# Reading the mutations in a minibinder against YciA

A phenylalanine sits at the end of a strand in the acyl-CoA thioesterase YciA from Pseudomonadota, near a helix that begins with two glycines. Its aromatic ring marks the site considered here for a 92-residue minibinder. Every complex described is a computed model, and every outcome a prediction rather than a measurement.

Target sequence: MPDTESDQYDFLGPRELTYRVVAMPSDTNAAGDIFGGWLMSQIDIAGSVLAIREARGRVATVAVKELRFLAPIRVGDLVTCYSQVIAIGNTSITVHVEAEAARQRSHDIGDQDLVADAMLVYVALDEQGRPRPVHSS

Starting binder: SDISADIDVERNEETGILKINFEAKKKSGKVVKSFPILIDASKALSEGGKYSLEHVKAFMEALQLMAKLVKEGKSEEEIKKAVEEYLKEKFQ

Computed backbone of the complex, before any changes:
Amino acid sequence: MPDTESDQYDFLGPRELTYRVVAMPSDTNAAGDIFGGWLMSQIDIAGSVLAIREARGRVATVAVKELRFLAPIRVGDLVTCYSQVIAIGNTSITVHVEAEAARQRSHDIGDQDLVADAMLVYVALDEQGRPRPVHSS
Amino acid sequence: SDISADIDVERNEETGILKINFEAKKKSGKVVKSFPILIDASKALSEGGKYSLEHVKAFMEALQLMAKLVKEGKSEEEIKKAVEEYLKEKFQ
Repeated sequence: MPDTESDQYDFLGPRELTYRVVAMPSDTNAAGDIFGGWLMSQIDIAGSVLAIREARGRVATVAVKELRFLAPIRVGDLVTCYSQVIAIGNTSITVHVEAEAARQRSHDIGDQDLVADAMLVYVALDEQGRPRPVHSS
Repeated sequence: SDISADIDVERNEETGILKINFEAKKKSGKVVKSFPILIDASKALSEGGKYSLEHVKAFMEALQLMAKLVKEGKSEEEIKKAVEEYLKEKFQ
């Protein structure tokens, strides 16, 4: 019989809330946009939660495939990040992250706007910082 | 207000060259600007995984810059030049 398919993708689960934060004015970047770099840091933290769980250890972000900026974020917005593991390779974990913002005047889940999403690839690392198998035995 | 932007990035791990497609769309899905950029990130990628996060941050900032310039009515050439200069600074 040929090699078996991995059932891991079938049990990776629905998207999870992995990070939530209020946008504050203290973040800056060199381009003068106070939220671009900040937002990406939150998205990376959010995706890494699931990647670290899968790897049971350190990971590094090595790629982005489908980064989209869909709407601006304003000071005071509640930003909620949802993550979902899409694929697990030998050393890699691919995570889709969606960032939604709720405006200051609205708390209804139906009022949240998708403001960005990305597909991030993480690599599991050994103690020397080199790629290692995600599921070491 | 009605402009979204996206990026598709592929990294050649042997050369460190990034192929980056930028695209700005209206909410209808109509593409209003689209252009490729190639960035030699070989030196920036020689130091730990920290550089990949900083590159992803720079991509988000570049997308926001592009969306701003599209809304200001800048030409594709002006937008491409500004985005290239921004990213070049971040990868040096």

Each mutant is built from and compared with the parent, the best design so far. YciA residues are always labelled as the target's; all others belong to the binder.

## M60H

M60 lies in the first helix. Its contacts are unknown because the starting design cannot be placed reliably on the target. With histidine here, the mutant underperforms in silico. It also lacks a dependable pose, though a polar ring may be a poor substitute for flexible, nonpolar methionine.

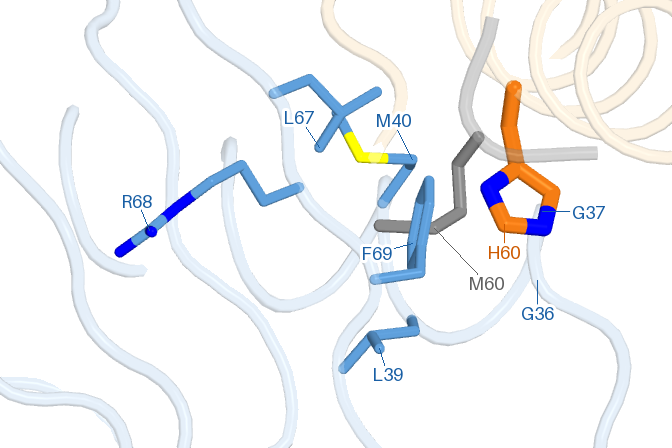
M60H near target L39, M40 and F69, with the old side chain gray, the new one orange and target residues blue. Throughout, dashed lines are the polar contacts of just the one model drawn; the discussion ignores those that don't recur across predictions.

## M60R/L63M/Y86F

M60 and L63 in the first helix change along with Y86 in the second, none having known contacts. The combination underperforms in silico. Placement stays uncertain; charge at position 60 is one possible cost.

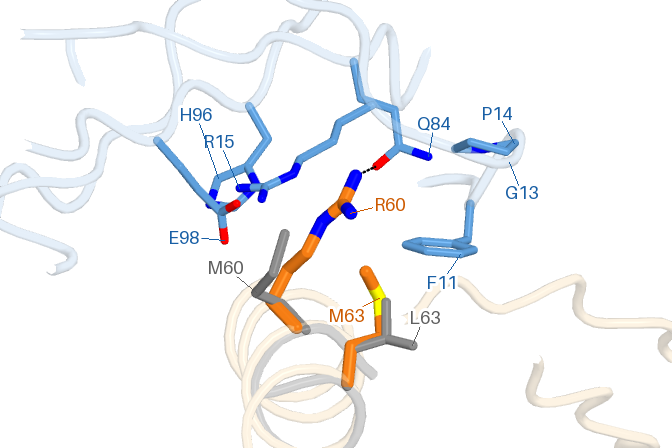
M60R/L63M near target F11, R15 and H96, with the old binder laid onto the new pose.

## Q64E/Y86H

Still without a pose to consult, Q64 in the first helix becomes acidic and Y86 takes a smaller ring. This mutant underperforms in silico, and its model is too uncertain to say why.

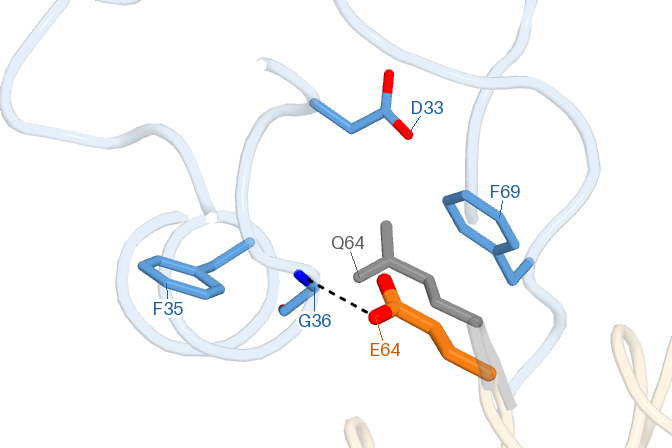
Q64E beside target D33, F35, G36 and F69.

## A5I/D8E

Both mutations enlarge side chains on the first strand, whose partners are unknown. In silico, the pair underperforms the parent. No trustworthy contacts emerge to explain it.

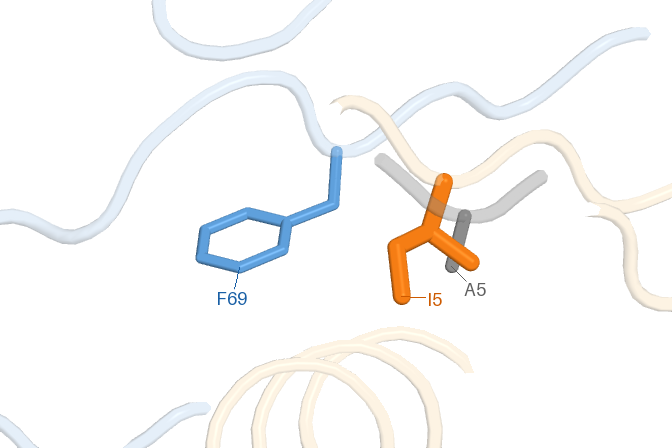
A5I beside target F69.

## D8T/L63S

Hydroxyl-bearing residues replace strand residue D8 and helix residue L63 in the unplaced parent. The result underperforms in silico. Its pose is unresolved, but serine may supply too little nonpolar surface at position 63.

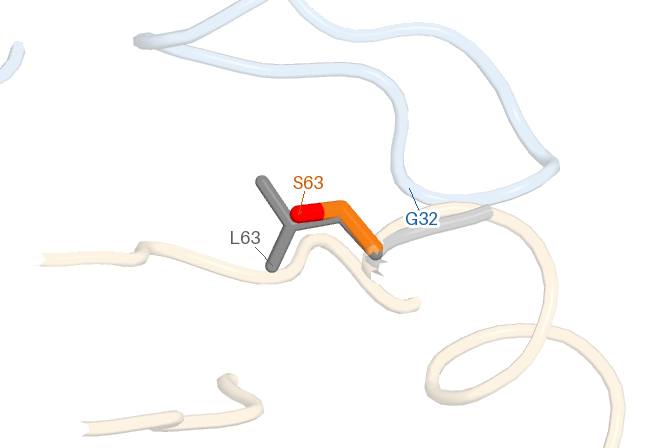
L63S near target G32, with the old binder superimposed on the new pose.

## L63Y/A67I

L63 and A67, a helical turn apart and without assigned contacts, both grow. The mutant underperforms in silico. Crowding is conceivable, though there is no reliable complex in which to check.

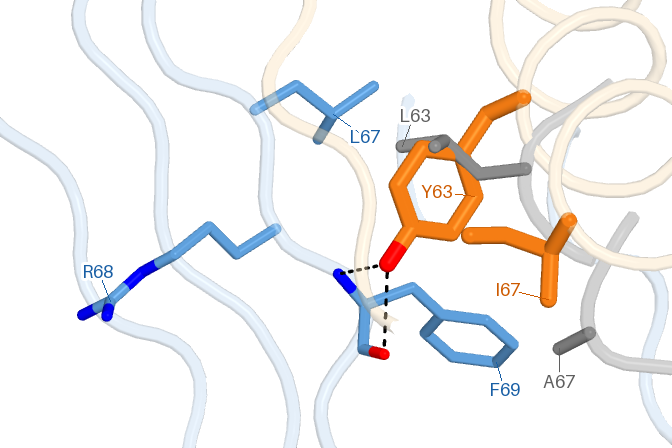
L63Y/A67I beside target L67, R68 and F69.

## V56M/K57S

These neighbours in the first helix have no established partners either. The mutant outperforms the parent in silico by a wide margin and replaces it.

A well-defined complex now appears. M56 rests against target M40, D44, T61 and V64, bridging helix and strand, while S57 hydrogen-bonds to the backbone of target G37. Removing a beta-branched valine may favor the binder helix, and small serine may allow a close approach to the glycine. Either mutation, or both, could be responsible.

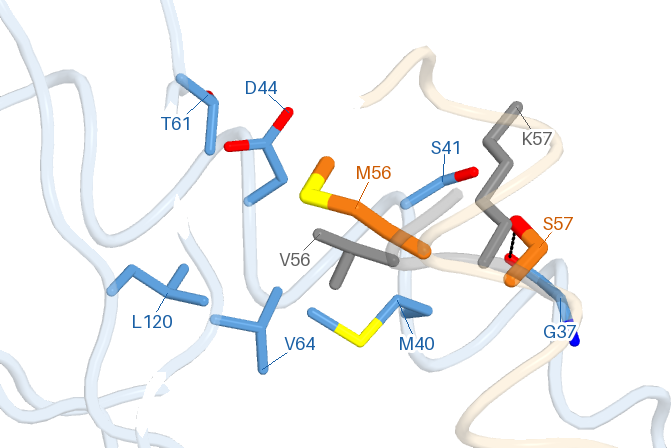
V56M/K57S among target G37, M40, D44, T61 and V64.

## K50N

Loop residue K50 only grazes target T61, V62 and G129. With asparagine, the design underperforms badly in silico. N50 brushes target A60, T61 and V62, and such faint contacts do not explain so large a loss.

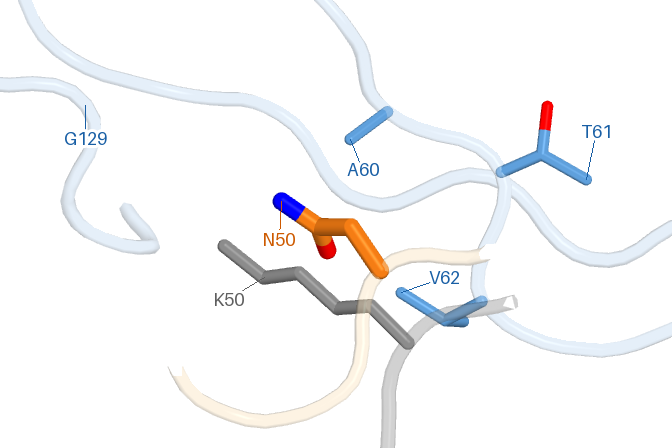
K50N near target A60, T61, V62 and G129.

## L63Y

In the parent, L63 lies against target L67, R68 and F69. The tyrosine mutant underperforms sharply in silico and can no longer be placed with confidence. The larger, hydroxyl-tipped ring probably fits poorly where leucine meets the target strand.

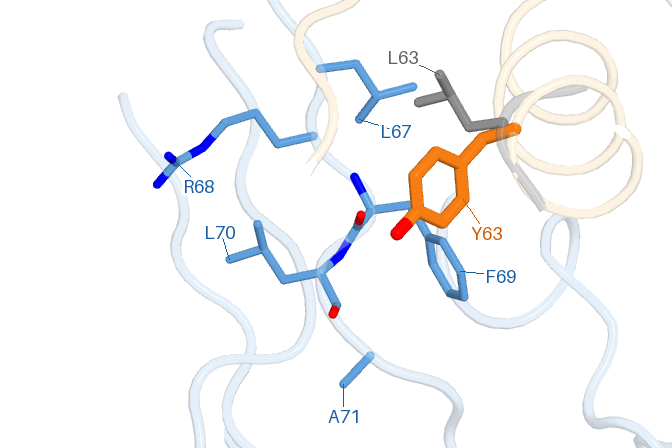
L63Y laid onto the parent's pose, beside target L67, R68 and F69.

## F59L

F59, in the first helix, makes glancing contact with target L67. Leucine outperforms it in silico and is carried forward. L59 settles against target V64, suggesting that a smaller aliphatic side chain fits this space better than a flat ring.

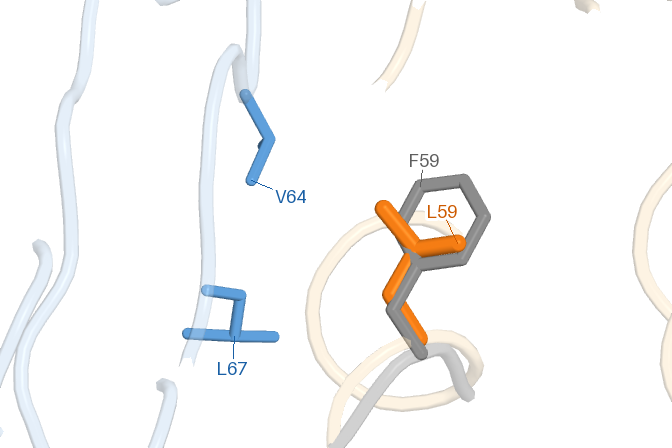
F59L with target V64 and L67.

## G49D/E61D

Loop residue G49 skims target T61 and V62. Helix residue E61 covers target G36 and G37, hydrogen-bonding to the latter's backbone. The double mutant underperforms in silico.

D61 bonds to both glycines and D49 grazes target V62, while K50 loses the contacts with target L125 and G129 that it has in this parent. Replacing glycine may constrain the loop, and aspartate generally suits helices less well than glutamate.

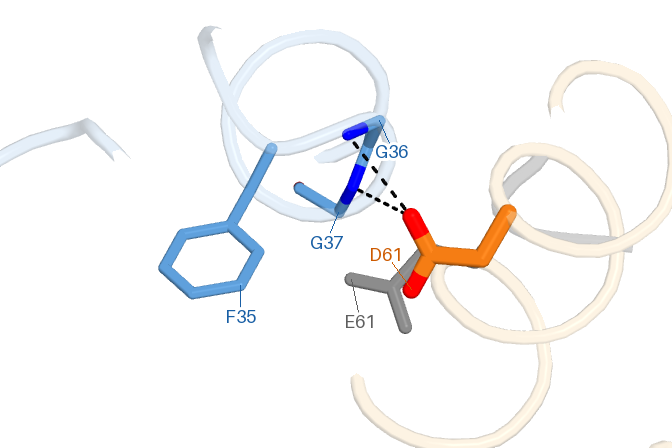
E61D beside target F35, G36 and G37.

## M60N/L63V/K74A

M60 nestles among target G36, L39, M40, L67 and F69, and L63 meets target L67 through F69. Loop residue K74 has no consistent partner. In silico, this mutant underperforms severely, and the defined pose disappears. Shrinking both nonpolar contact residues, and making one polar, is the likeliest cause.

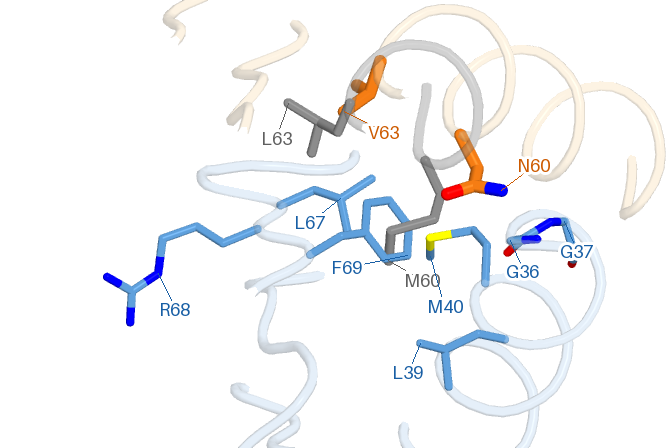
M60N/L63V near target L39, M40, L67 and F69.

## K50L

K50 touches target A60 and L125 and hydrogen-bonds to the backbone of target G129. The leucine mutant roughly matches the parent in silico, so lysine stays. L50 contacts target A60 and V62. Nonpolar packing may compensate for the lost bond, and the positive charge appears dispensable.

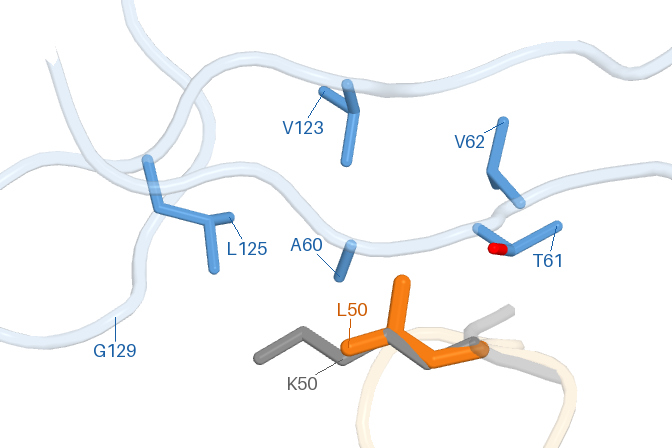
K50L among target A60, V62, L125 and G129.

## K50T/Y51L/L63R

Alongside K50 and L63, this mutant changes loop residue Y51, which pairs its backbone with target T61 and lies across target V62, A63 and V64. It underperforms heavily in silico.

The binder shifts: T50 and L51 move to target D44, and R63 retains only target F69. The first strand gains contacts around D8 and V9 but loses those from S4 through D6. Putting arginine near target R68 may contribute, although the mutations cannot be separated.

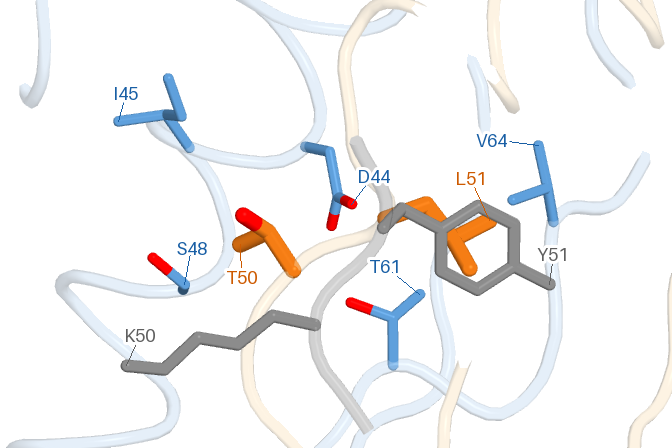
K50T/Y51L near target D44, I45 and T61, with the old binder laid onto the new pose.

## Y51I

Here Y51, spanning target T61 through V64, changes alone. Isoleucine performs about equally in silico and is not adopted. I51 keeps the backbone bond and touches target T61, V62 and A63, while K50 releases target L125 and G129. Neither the aromatic ring nor those lysine contacts seem essential.

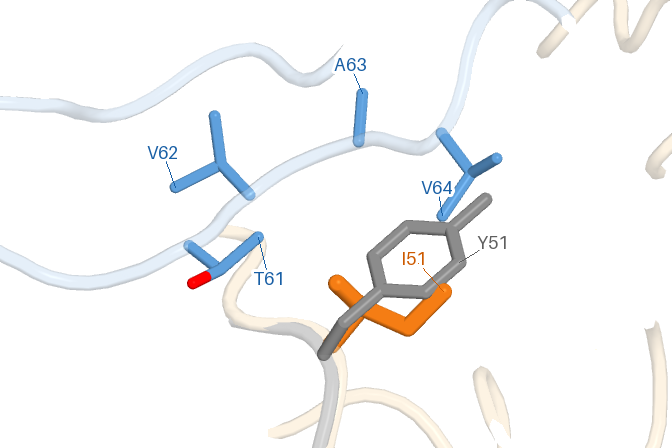
Y51I along target T61, V62, A63 and V64.

## D6L/K50R/Y51L

Strand residue D6, which leans on target R68, changes together with the loop pair that meets target A60 through V64. The mutant underperforms in silico.

L6 and R50 preserve their predecessors' contacts, but L51 touches only target A63 and loses the backbone bond to target T61. That lost pairing is a plausible cause, as is removing a negative charge beside the target arginine.

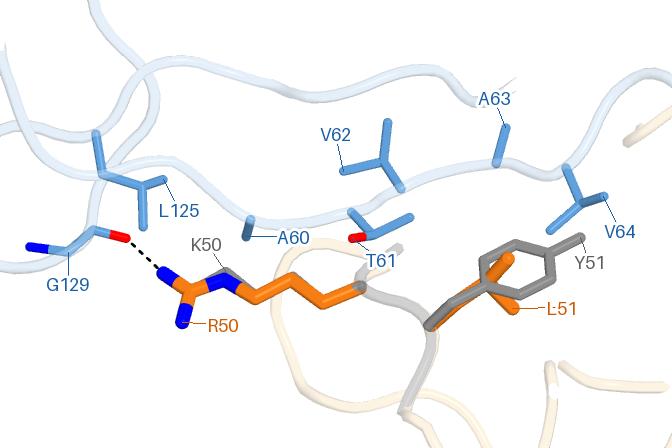
K50R/Y51L near target A60, T61, A63 and L125.

## V9Y/K50L/E61S

Strand residue V9 touches target V64 and pairs with the backbone of target K65. K50 reaches target A60, L125 and G129, and E61 covers the target glycines. Changing all three gives a design that greatly underperforms in silico.

Y9 bonds to target V64 instead, L50 has no stable partner, and S61 merely brushes the glycines. Y51, M56 and S57 also lose contacts. Since K50L alone is neutral, V9Y, E61S or the combination probably loosens the interface.

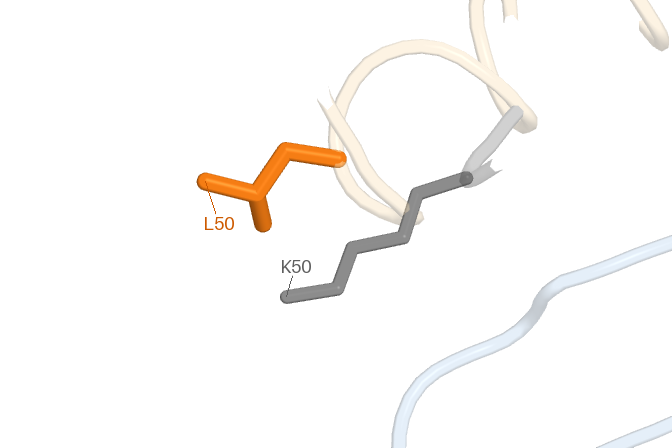
K50L with the old binder laid onto the new pose and no target residue near enough to draw.

## D6S/K50I/M56L

D6 meets target R68, K50 reaches target A60, L125 and G129, and M56 sits against target M40, D44, T61 and V64. This mutant outperforms in silico and becomes the parent.

S6 keeps target R68, I50 keeps target A60, and L56 keeps all of methionine's partners except target V64. V9 also leaves that valine, while Q64 gains packing against target G36. Less flexible side chains at 50 and 56 may be easier to order at the interface, but no single mutation can be credited.

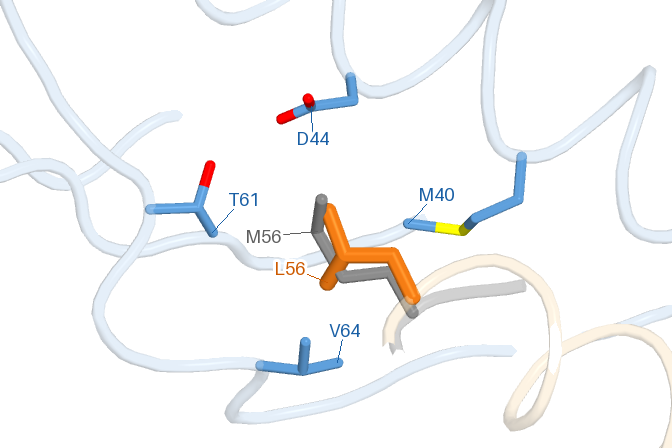
M56L among target M40, D44, T61 and V64.

## S4Y/Y51F/Q64E

Strand residue S4 touches target L70, and Y51 runs along target T61 through V64. Q64 hydrogen-bonds to the backbones of target I34 and G36 and contacts target F69. In silico, the mutant underperforms.

Y4 still meets target L70, F51 keeps its backbone bond but packs less widely, and V9 switches its pairing from target K65 to V64. E64 loses the bond to target I34, plausibly because a carboxylate cannot donate a hydrogen bond as glutamine's amide can. This may contribute to the decline.

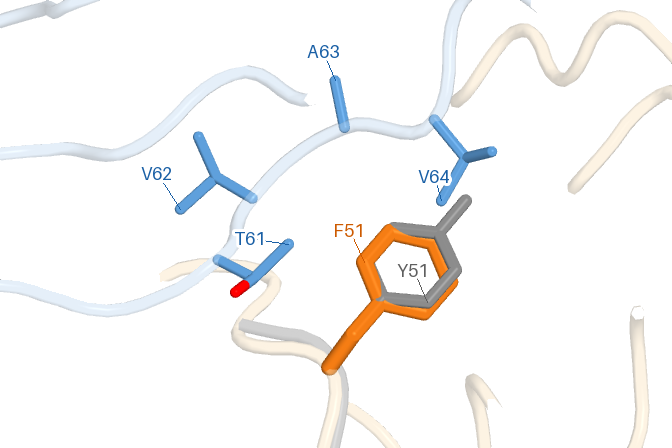
Y51F along target T61, V62, A63 and V64.

## The best design: D6S/K50I/V56L/K57S/F59L

The last parent, built through V56M/K57S, F59L and D6S/K50I/M56L, far outperforms the start in silico and has a confidently predicted interface.

Final binder: SDISASIDVERNEETGILKINFEAKKKSGKVVKSFPILIDASKALSEGGIYSLEHLSALMEALQLMAKLVKEGKSEEEIKKAVEEYLKEKFQ

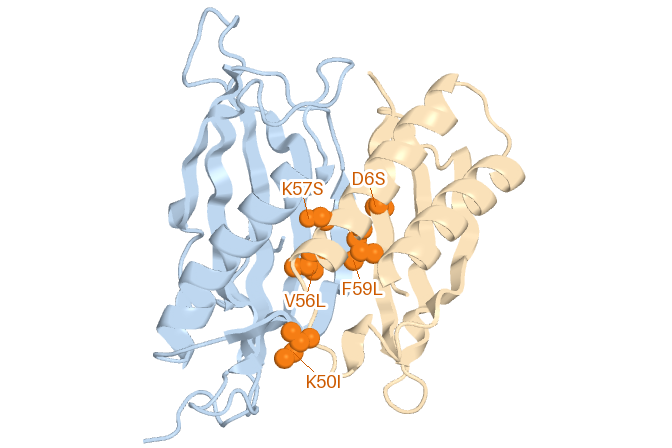
The final complex, with the target pale blue, the binder pale orange and side chains that differ from the start as orange spheres.

## What YciA wants from a binder

The predictions favor backbone pairing along the target strand: A5, I7 and V9 bond to target F69, L67 and K65, and Y51 to target T61. Tyrosine or isoleucine serves at 51, and position 50 accepts lysine or an aliphatic residue.

They also favor an aliphatic helix face, with L56, L59, M60 and L63 covering the surface around target M40, V64, L67 and F69. Beside it, small S57 and the longer polar E61 and Q64 hydrogen-bond to the backbone around the target's glycine pair.

The clearest things to avoid, each computed alone, are tyrosine at 63, asparagine at 50 and, less severely, phenylalanine at 59. Polar or charged replacements at 60 also fare poorly. Leucine at 51, shorter residues at 61 and glutamate at 64 appear only in underperforming combinations, so the predicted case against them is less certain.